Interviewer: What is the target? Its sequence is: MHAVVARSTINDFERGRQYLREKGIPSISQAPGFVAAQWVRLDEKTGTSMLTFESEEAANAAAEMLRTNPPAGDAVTINSIEVGEVVERV

Designer: It is an ABM domain-containing protein from Actinomycetota, possibly one domain of a longer chain. ABM domains are best known from enzymes of antibiotic biosynthesis.

Interviewer: Here is the antibody that the design starts from, heavy chain first, then light: VH: EVQLVQSGAEVKKPGESLKISCKASGYTFTAYIIGWVRQMPGKGLEWMGIIFPGVSVTRYSPSFQGQVTISADKSISTAYLQWSSLKASDTAMYYCARLRFLSGSGDYWGQGTLVTVSS VL: DIQMTQSPSSLSASVGDRVTITCQASQDIGISLNWYQQKPGKAPKLLIYDSTNLHTGVPSRFSGSGSGTDFTLTISSLQPEDIATYYCQQGMNLYPMTFGQGTKVEIK

Modelled complex:
Amino acid sequence: MHAVVARSTINDFERGRQYLREKGIPSISQAPGFVAAQWVRLDEKTGTSMLTFESEEAANAAAEMLRTNPPAGDAVTINSIEVGEVVERV
Amino acid sequence: EVQLVQSGAEVKKPGESLKISCKASGYTFTAYIIGWVRQMPGKGLEWMGIIFPGVSVTRYSPSFQGQVTISADKSISTAYLQWSSLKASDTAMYYCARLRFLSGSGDYWGQGTLVTVSS
Amino acid sequence: DIQMTQSPSSLSASVGDRVTITCQASQDIGISLNWYQQKPGKAPKLLIYDSTNLHTGVPSRFSGSGSGTDFTLTISSLQPEDIATYYCQQGMNLYPMTFGQGTKVEIK
């Protein structure tokens, strides 16, 4: 199991949350090998997310698609996307 | 420059096999979804199915499940649509399209491959 | 499957007219609606993605609006080169994505 970990700047929280609900979640949940996701607001301007996939191959493919096709608009800016092994999960 | 170049027009008889191609260039092939669209003469557009080239996962629209095979060879940036046994009702224009993951939008399309199946 | 219903099926308008095409989804699709233009004998071209976003190189006379189930494509001032069939397509459900039946636009 591997995760795609993103860090982002939140420019407009309410518009970003609406985009996530209406667009991001439906699309990401249909990616091959998708298991689970959490989007976390660390402070007013800072977000992070963890998208968990069944395999490294699935996580890498999802990361590549997201790097190439980031969220439209300016509500959220993705600063980094990294892939790592899920060591433990409950 | 992004391009999707499809194989040429085909004239076939019922029962024959066929594999048509869609060669992509100008972008990272595994970073996008490829979809296939049928347009029967004088009719609208129908999604047949999609492939995620990075993981070789294919998904079909229900009415096309078991009717065609969608595949890709990422080493040559090419997607394929194939039939094991053509029918006259397969006569149509077939397009490949590059899809953006988040929007599901086809931002670049091949020129189309006309398939004619007649006895 | 999510059904997409376009209205009208066809229309005729004069150069310079405002043209409106509507698309209705059989269920709530949020903003996940894309619009395409197809000229005879040509592949479709993306006009608008995610309801309101203009695709690169598309003239500003094209605009989209709506969310949920009701969506609109507007051409603010119809031009001769806009003669085409227009399709909406939902992108929320990828298995399968679905098109509207199309709207043919002609010049009077």
């Amino acid at each position: 199991m591997h995760a795609v970990v993103a860090r982002s700047t939140i420019n407009d929280f309410e518009r970003g949350r609406q985009y996530l609900r209406e667009k991001g979640i439906p699309s990401i949940s249909q990616a091959p090998g998708f298991v689970a996701a959490q989007w976390v607001r660390l402070d007013e301007k800072t977000g992070t997310s963890m998208l968990t996939f069944e395999s490294e191959e699935a996580a890498n493919a999802a990361a590549e698609m997201l790097r190439t096709n980031p969220p439209a608009g300016d509500a959220v800016t993705i600063n980094s996307i990294e892939v790592g092994e899920v060591v433990e999960r409950v | 420059e992004v391009q999707l170049v499809q194989s040429g027009a085909e004239v076939k008889k019922p029962g024959e096999s066929l594999k048509i191609s869609c060669k992509a260039s100008g972008y990272t092939f595994t970073a996008y979804i490829i979809g296939w669209v049928r347009q029967m003469p004088g009719k609208g557009l129908e999604w047949m199915g999609i492939i995620f080239p990075g993981v070789s996962v294919t998904r079909y629209s229900p009415s096309f499940q078991g009717q065609v095979t969608i595949s890709a060879d990422k080493s040559i940036s090419t997607a394929y649509l194939q039939w094991s046994s053509l029918k006259a009702s397969d006569t149509a224009m077939y397009y490949c399209a590059r899809l953006r993951f988040l929007s599901g939008s086809g931002d670049y399309w091949g020129q189309g491959t006309l398939v004619t199946v007649s006895s | 499957d999510i059904q997409m219903t376009q209205s009208p099926s066809s229309l005729s308008a004069s150069v310079g007219d405002r043209v409106t095409i509507t698309c209705q989804a059989s269920q709530d699709i949020g903003i996940s609606l894309n619009w395409y233009q197809q000229k005879p004998g040509k592949a479709p071209k993306l006009l608008i993605y995610d309801s309101t976003n203009l695709h690169t190189g598309v003239p500003s006379r094209f605009s989209g609006s709506g969310s949920g189930t009701d969506f609109t494509l507007t051409i603010s001032s119809l031009q001769p080169e806009d003669i085409a069939t227009y399709y909406c397509q939902q992108g929320m459900n990828l298995y399968p994505m679905t098109f509207g039946q199309g709207t043919k636009v002609e010049i009077k």

Where does it sit on the target?

Designer: On two helical stretches of the target and the loops beside them. One stretch runs from Y19 to Q30, with loop residues A31 and P32 after it; the other runs from E57 to T68, followed by N69. So the site mixes charge (E22, K23, E57, E64) with greasy surface (I28, P32, M65, L66). The light chain covers E22, K23, P26 and Q30, and its D50 forms a salt bridge with target K23. The heavy chain covers the rest: F52 lies on P32 and M65, while F101 reaches I28, M65 and L66. Residues are numbered straight along each chain.

Interviewer: How far can these descriptions be trusted?

Designer: Both the structures and the effects of each swap come from a structure prediction model; nobody has measured binding. The reasons I offer are inferences.

Interviewer: The first step is heavy L102I/S103T, two neighbors in CDR-H3. How does it fare?

Designer: It scores level with the parent sequence, which stays as it is. Heavy I102 keeps backbone H-bonds to target K23 and S27 and still touches L66, but loses P71. At heavy 103, the backbone H-bond to K23 fades to a marginal contact. Leucine and isoleucine are similar in size and greasiness, which may be why so little changes.

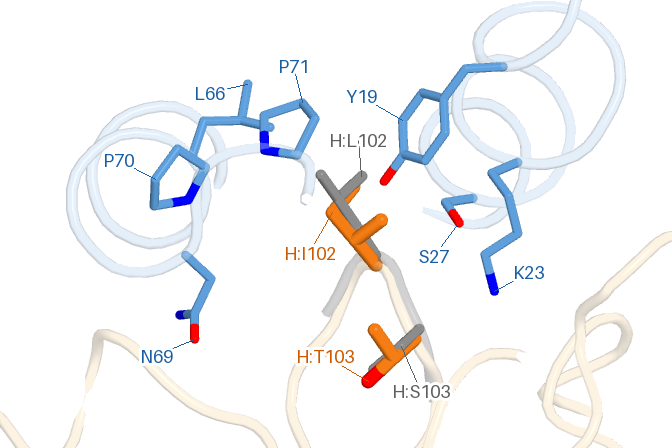
Heavy L102I/S103T near target K23, S27, L66 and P71, with the old side chains gray, the new ones orange and the target's residues blue. Dashes in these pictures mark polar contacts in a single prediction; the discussion ignores those that don't recur across predictions.

Interviewer: Next, asparagine goes into both chains: heavy T30N in CDR-H1 and light G30N in CDR-L1.

Designer: Together they are computed to be unfavorable, so neither is kept. Heavy T30 has an H-bond to target E64, and N30 has no steady contact in its place. Light N30 does gain an H-bond and packing on E22, where glycine has only a marginal touch. The lost E64 bond may outweigh that gain, though light D50 also loses its packing on K23, and the pair can't be separated.

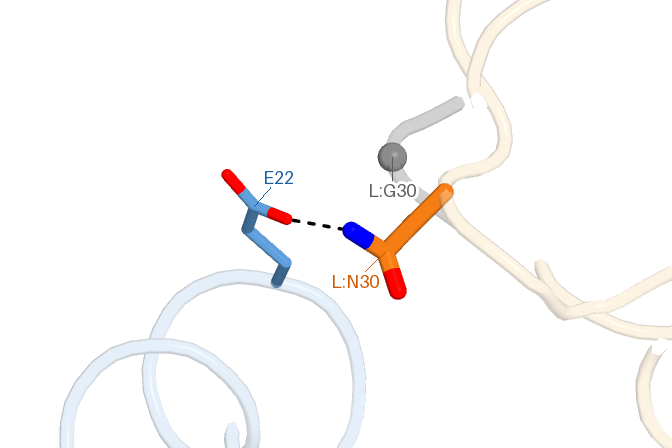
Light G30N beside target E22.

Interviewer: Heavy L102I returns, now with heavy G104F, also in CDR-H3.

Designer: This pair is superior by the score, and both swaps enter the parent sequence. Heavy I102 keeps its backbone H-bonds to K23 and S27 and now packs on K23, S27 and I28 instead of L66 and P71. Heavy G104 has no steady contact, whereas F104 lies on S27. A likely reason is the added nonpolar surface, but the step doesn't show how much each swap contributes.

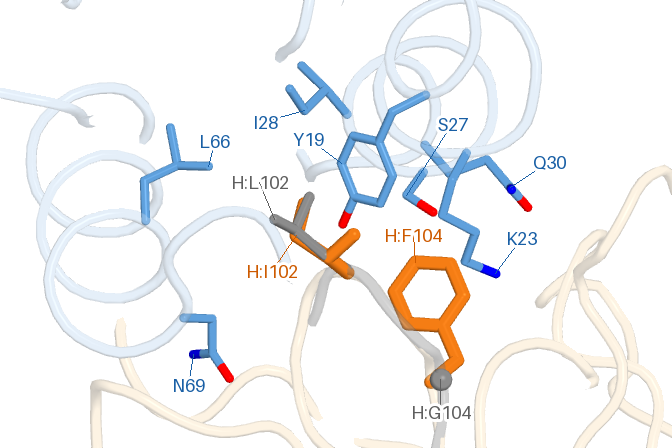
Heavy L102I/G104F near target K23, S27 and I28.

Interviewer: With heavy I102 and F104 now in the parent sequence, what does heavy Y32L/F104S do?

Designer: Predicted affinity is far lower, and the parent sequence stands. Heavy Y32, in CDR-H1, packs on target T68; L32 only grazes T68 and M65. Heavy S104 likewise has just a marginal contact with S27, where F104 packs. Heavy R100 picks up an H-bond to the backbone of T68, which evidently doesn't compensate. Losing two aromatic rings at once is the plausible cause, with the blame unassigned between them.

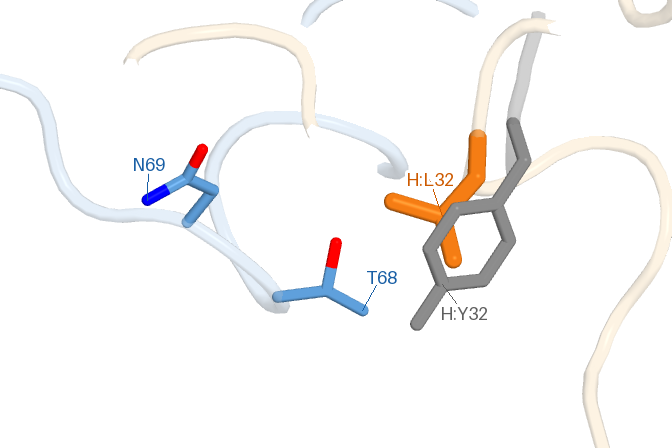
Heavy Y32L near target T68 and N69.

Interviewer: The next step is heavy Y32V/I102L, which puts leucine back at 102.

Designer: It scores below the parent sequence and is dropped. Heavy V32 makes only faint contacts with T68 and its neighbors, having lost the tyrosine's packing. Heavy L102 keeps both backbone H-bonds but trades K23 and S27 packing for L66 and P71. Valine is probably too small to replace the ring at 32, though the change at 102 may contribute too.

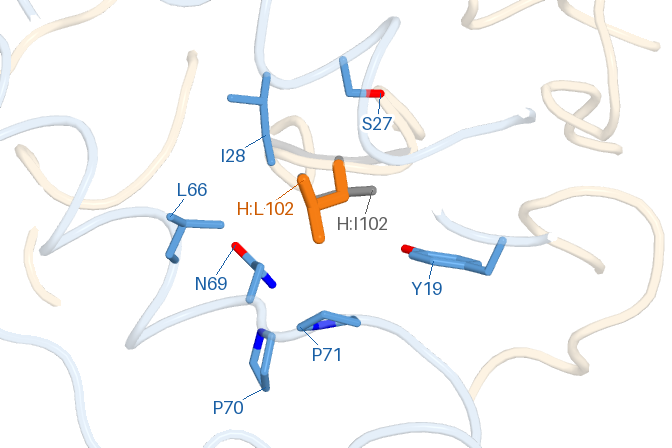
Heavy I102L near target S27, I28, L66 and P71.

Interviewer: Then a gentler change at the same tyrosine, heavy A31G/Y32F.

Designer: No real difference: the pair is computed to be neutral, and the parent sequence is unchanged. Heavy F32 still packs on T68, so the tyrosine's hydroxyl seems dispensable while the ring stays. Heavy G31 loses A31's packing on E64 and T68 but keeps the backbone H-bond to T68.

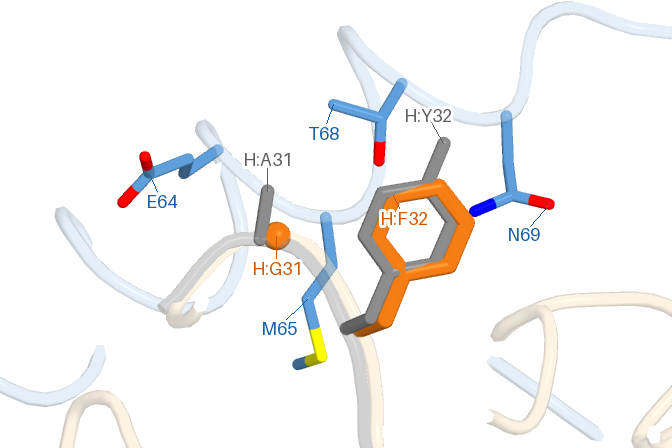
Heavy A31G/Y32F near target E64, M65 and T68.

Interviewer: Now CDR-H2 comes in, with heavy F52Y alongside heavy S103T.

Designer: Predicted affinity is about the same, and neither swap is adopted. Heavy Y52 packs on P32 and M65 just as F52 does, which suggests that either aromatic ring suits this greasy patch. Heavy T103 touches K23 as weakly as the serine. The backbone H-bonds of heavy I102 to K23 and S27 disappear from the model, yet the score hardly moves.

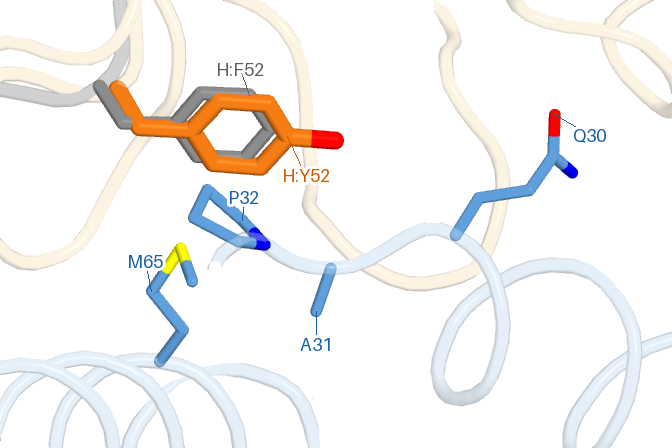
Heavy F52Y beside target P32 and M65.

Interviewer: What about leucine in both chains, heavy F52L and light D50L?

Designer: This scores far below the parent sequence, which is kept. Heavy F52 packs on P32 and M65, while light D50, in CDR-L2, packs on K23 and forms a salt bridge with it. The model can't place either new leucine with confidence. Leucine has no charge to offer K23 and no ring for the proline, so both losses may matter.

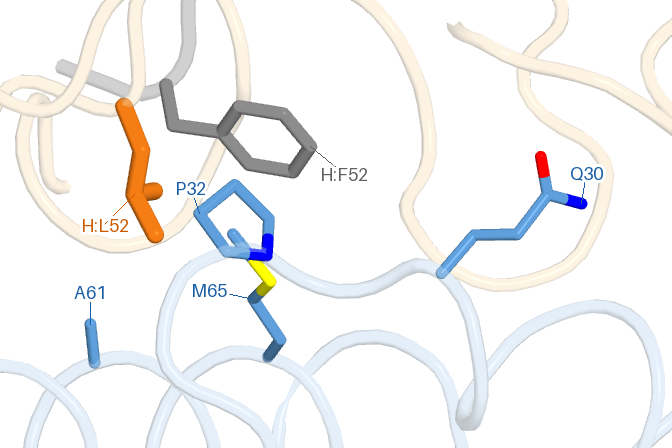
Heavy F52L near target P32 and M65.

Interviewer: If a ring works there, how does a larger one do, in heavy F52W/R100I?

Designer: It is inferior by the score, so both swaps are discarded. The contacts don't explain why. Heavy W52 keeps P32 and M65 and adds A31, and heavy I100 packs on N69, which R100 only brushes. More contact on paper doesn't guarantee a better prediction.

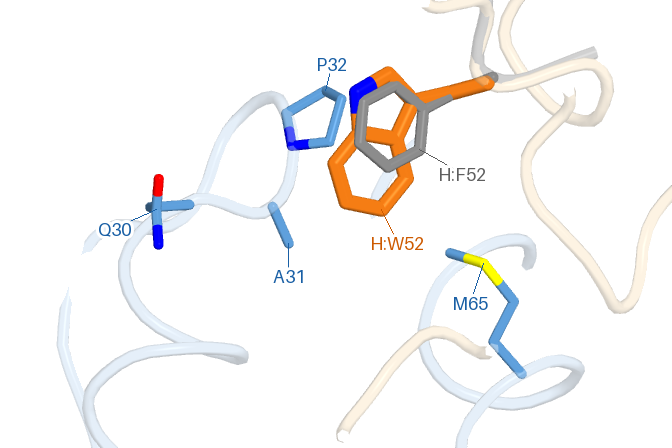
Heavy F52W near target A31, P32 and M65.

Interviewer: Two tyrosines follow, heavy S103Y and light S32Y.

Designer: They are computed to be unfavorable, and the serines stay. Light S32, in CDR-L1, has an H-bond to target K23 and packs on it. Light Y32 packs on K23 and E22 but loses the H-bond. Heavy Y103 barely meets Y19 and K23 despite its size. The extra bulk seems to buy little here, and light M92 also loses its packing on P26.

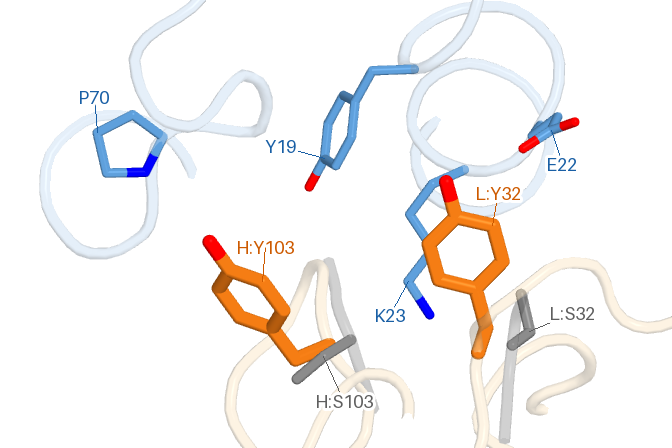
Heavy S103Y and light S32Y near target Y19, E22 and K23.

Interviewer: Histidine is next, as heavy T28H and light M92H.

Designer: The score barely registers it, and the parent sequence carries on unaltered. Light H92, in CDR-L3, gives up M92's packing on P26 but keeps the backbone H-bond to Q30, a bond that doesn't depend on the side chain. Heavy H28 touches E64 only marginally, as T28 does.

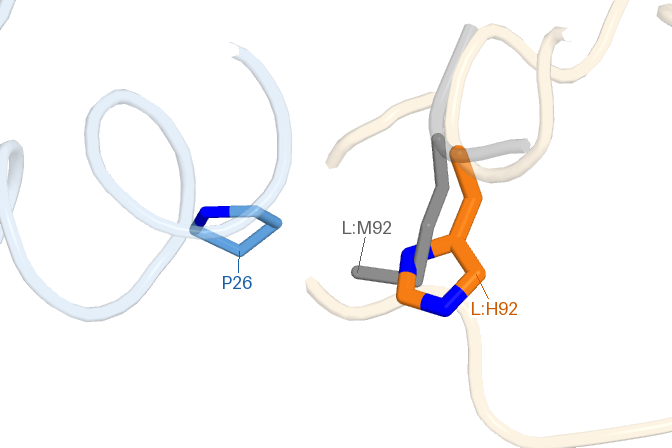
Light M92H beside target P26.

Interviewer: Then come two small trims, heavy I102V and light S32T.

Designer: Predicted affinity is lower, and both are rejected. Heavy V102 shifts its packing to Y19, K23, N69 and P71, leaving S27 and I28, and retains only the backbone H-bond to S27. Light T32 still packs on K23 but loses its H-bond. Valine's smaller side chain may fill the space less well, but the lost H-bond is an equally fair suspect.

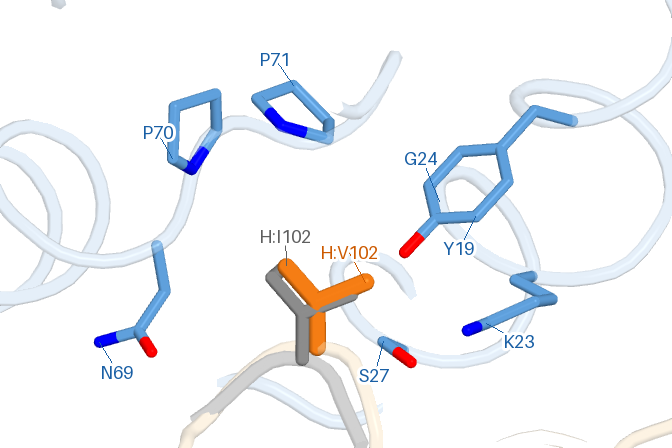
Heavy I102V near target Y19, K23, S27 and P71.

Interviewer: Light G30 comes up again, this time as light G30L/G91A.

Designer: The pair scores above the parent sequence, and both swaps are carried forward. Light L30 packs on target E22, where glycine has no steady contact. Light A91, in CDR-L3, loses the backbone H-bond that G91 makes to K23. The likeliest benefit is the leucine's added contact, though the two swaps are never separated.

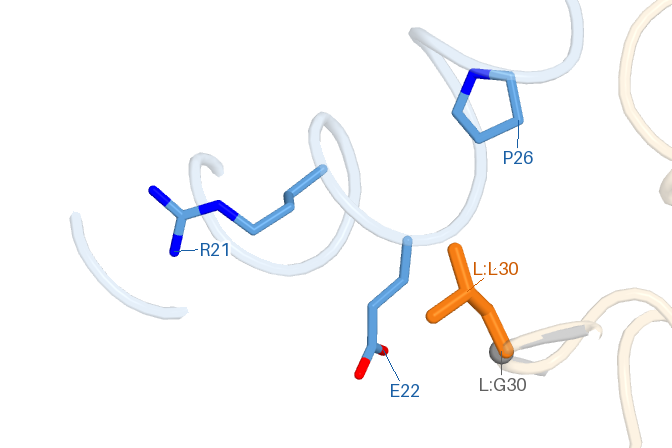
Light G30L near target R21, E22 and P26.

Interviewer: With light L30 and A91 in place, what happens with heavy I102Q and light M92W?

Designer: The result is inferior by the score, so the parent sequence holds. Heavy Q102 forms H-bonds to S27 and to the backbone of N69, but its packing shrinks to S27 alone, without K23, I28 or N69. Light W92 keeps M92's contacts with P26 and Q30, while light Y95 loses its H-bond to the backbone of Q30. A polar side chain at 102 probably gives up useful greasy contact.

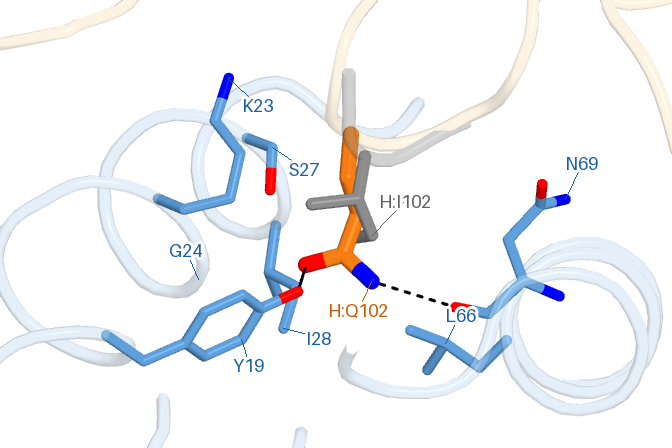
Heavy I102Q near target K23, S27, I28 and N69.

Interviewer: And heavy R100Y/I102V?

Designer: That too is computed to be unfavorable, and neither swap is taken up. Heavy Y100 packs on N69, which R100 scarcely reaches. Heavy V102 has backbone H-bonds to K23 and S27 but no longer packs on S27, I28 or N69. As before, valine's smaller size may be the weakness, with R100Y a possible contributor.

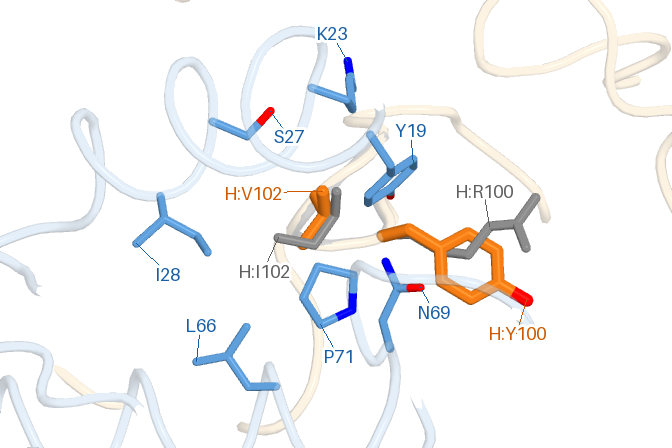
Heavy R100Y/I102V near target K23, S27, I28 and N69.

Interviewer: So which design comes out on top?

Designer: The parent sequence as it now stands, with heavy L102I/G104F and light G30L/G91A. It scores far above the starting antibody, heavy chain first, then light: VH: EVQLVQSGAEVKKPGESLKISCKASGYTFTAYIIGWVRQMPGKGLEWMGIIFPGVSVTRYSPSFQGQVTISADKSISTAYLQWSSLKASDTAMYYCARLRFISFSGDYWGQGTLVTVSS VL: DIQMTQSPSSLSASVGDRVTITCQASQDILISLNWYQQKPGKAPKLLIYDSTNLHTGVPSRFSGSGSGTDFTLTISSLQPEDIATYYCQQAMNLYPMTFGQGTKVEIK

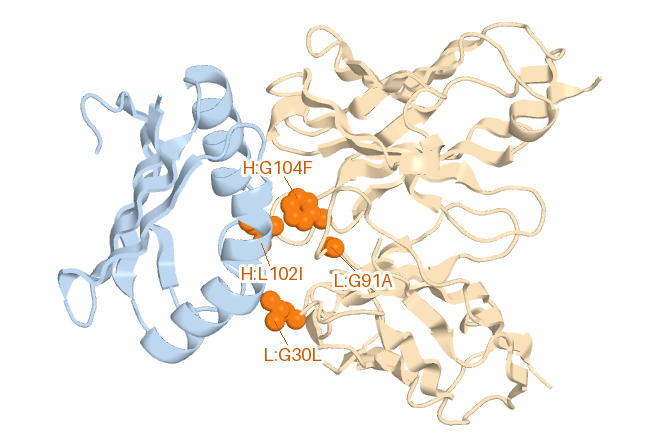
The whole final complex, with the target pale blue, the binder pale orange and the side chains that differ from the start as orange spheres.

Interviewer: What, then, does this target want from a binder?

Designer: The predictions favor aromatic rings on the greasy patches. At heavy 52, facing P32 and M65, phenylalanine or tyrosine serves; leucine and tryptophan appear only in steps that score lower. At heavy 32, beside T68, tyrosine and phenylalanine look interchangeable, while leucine and valine lose the packing. In CDR-H3, isoleucine at 102 with phenylalanine at 104 is the favored pairing over K23, S27 and I28; valine and glutamine at 102 fare worse, always with a partner swap.

For target K23, the predictions favor keeping light D50 for its negative charge and light S32, small and able to H-bond. Leucine at light 30 looks useful against E22. Heavy 103 and light 92 seem more tolerant, within limits. What to avoid is trading away the charge at light 50 or the rings at heavy 32 and 52, or assuming that a bigger side chain is a better one. Most swaps were paired, so these are leads to test one at a time.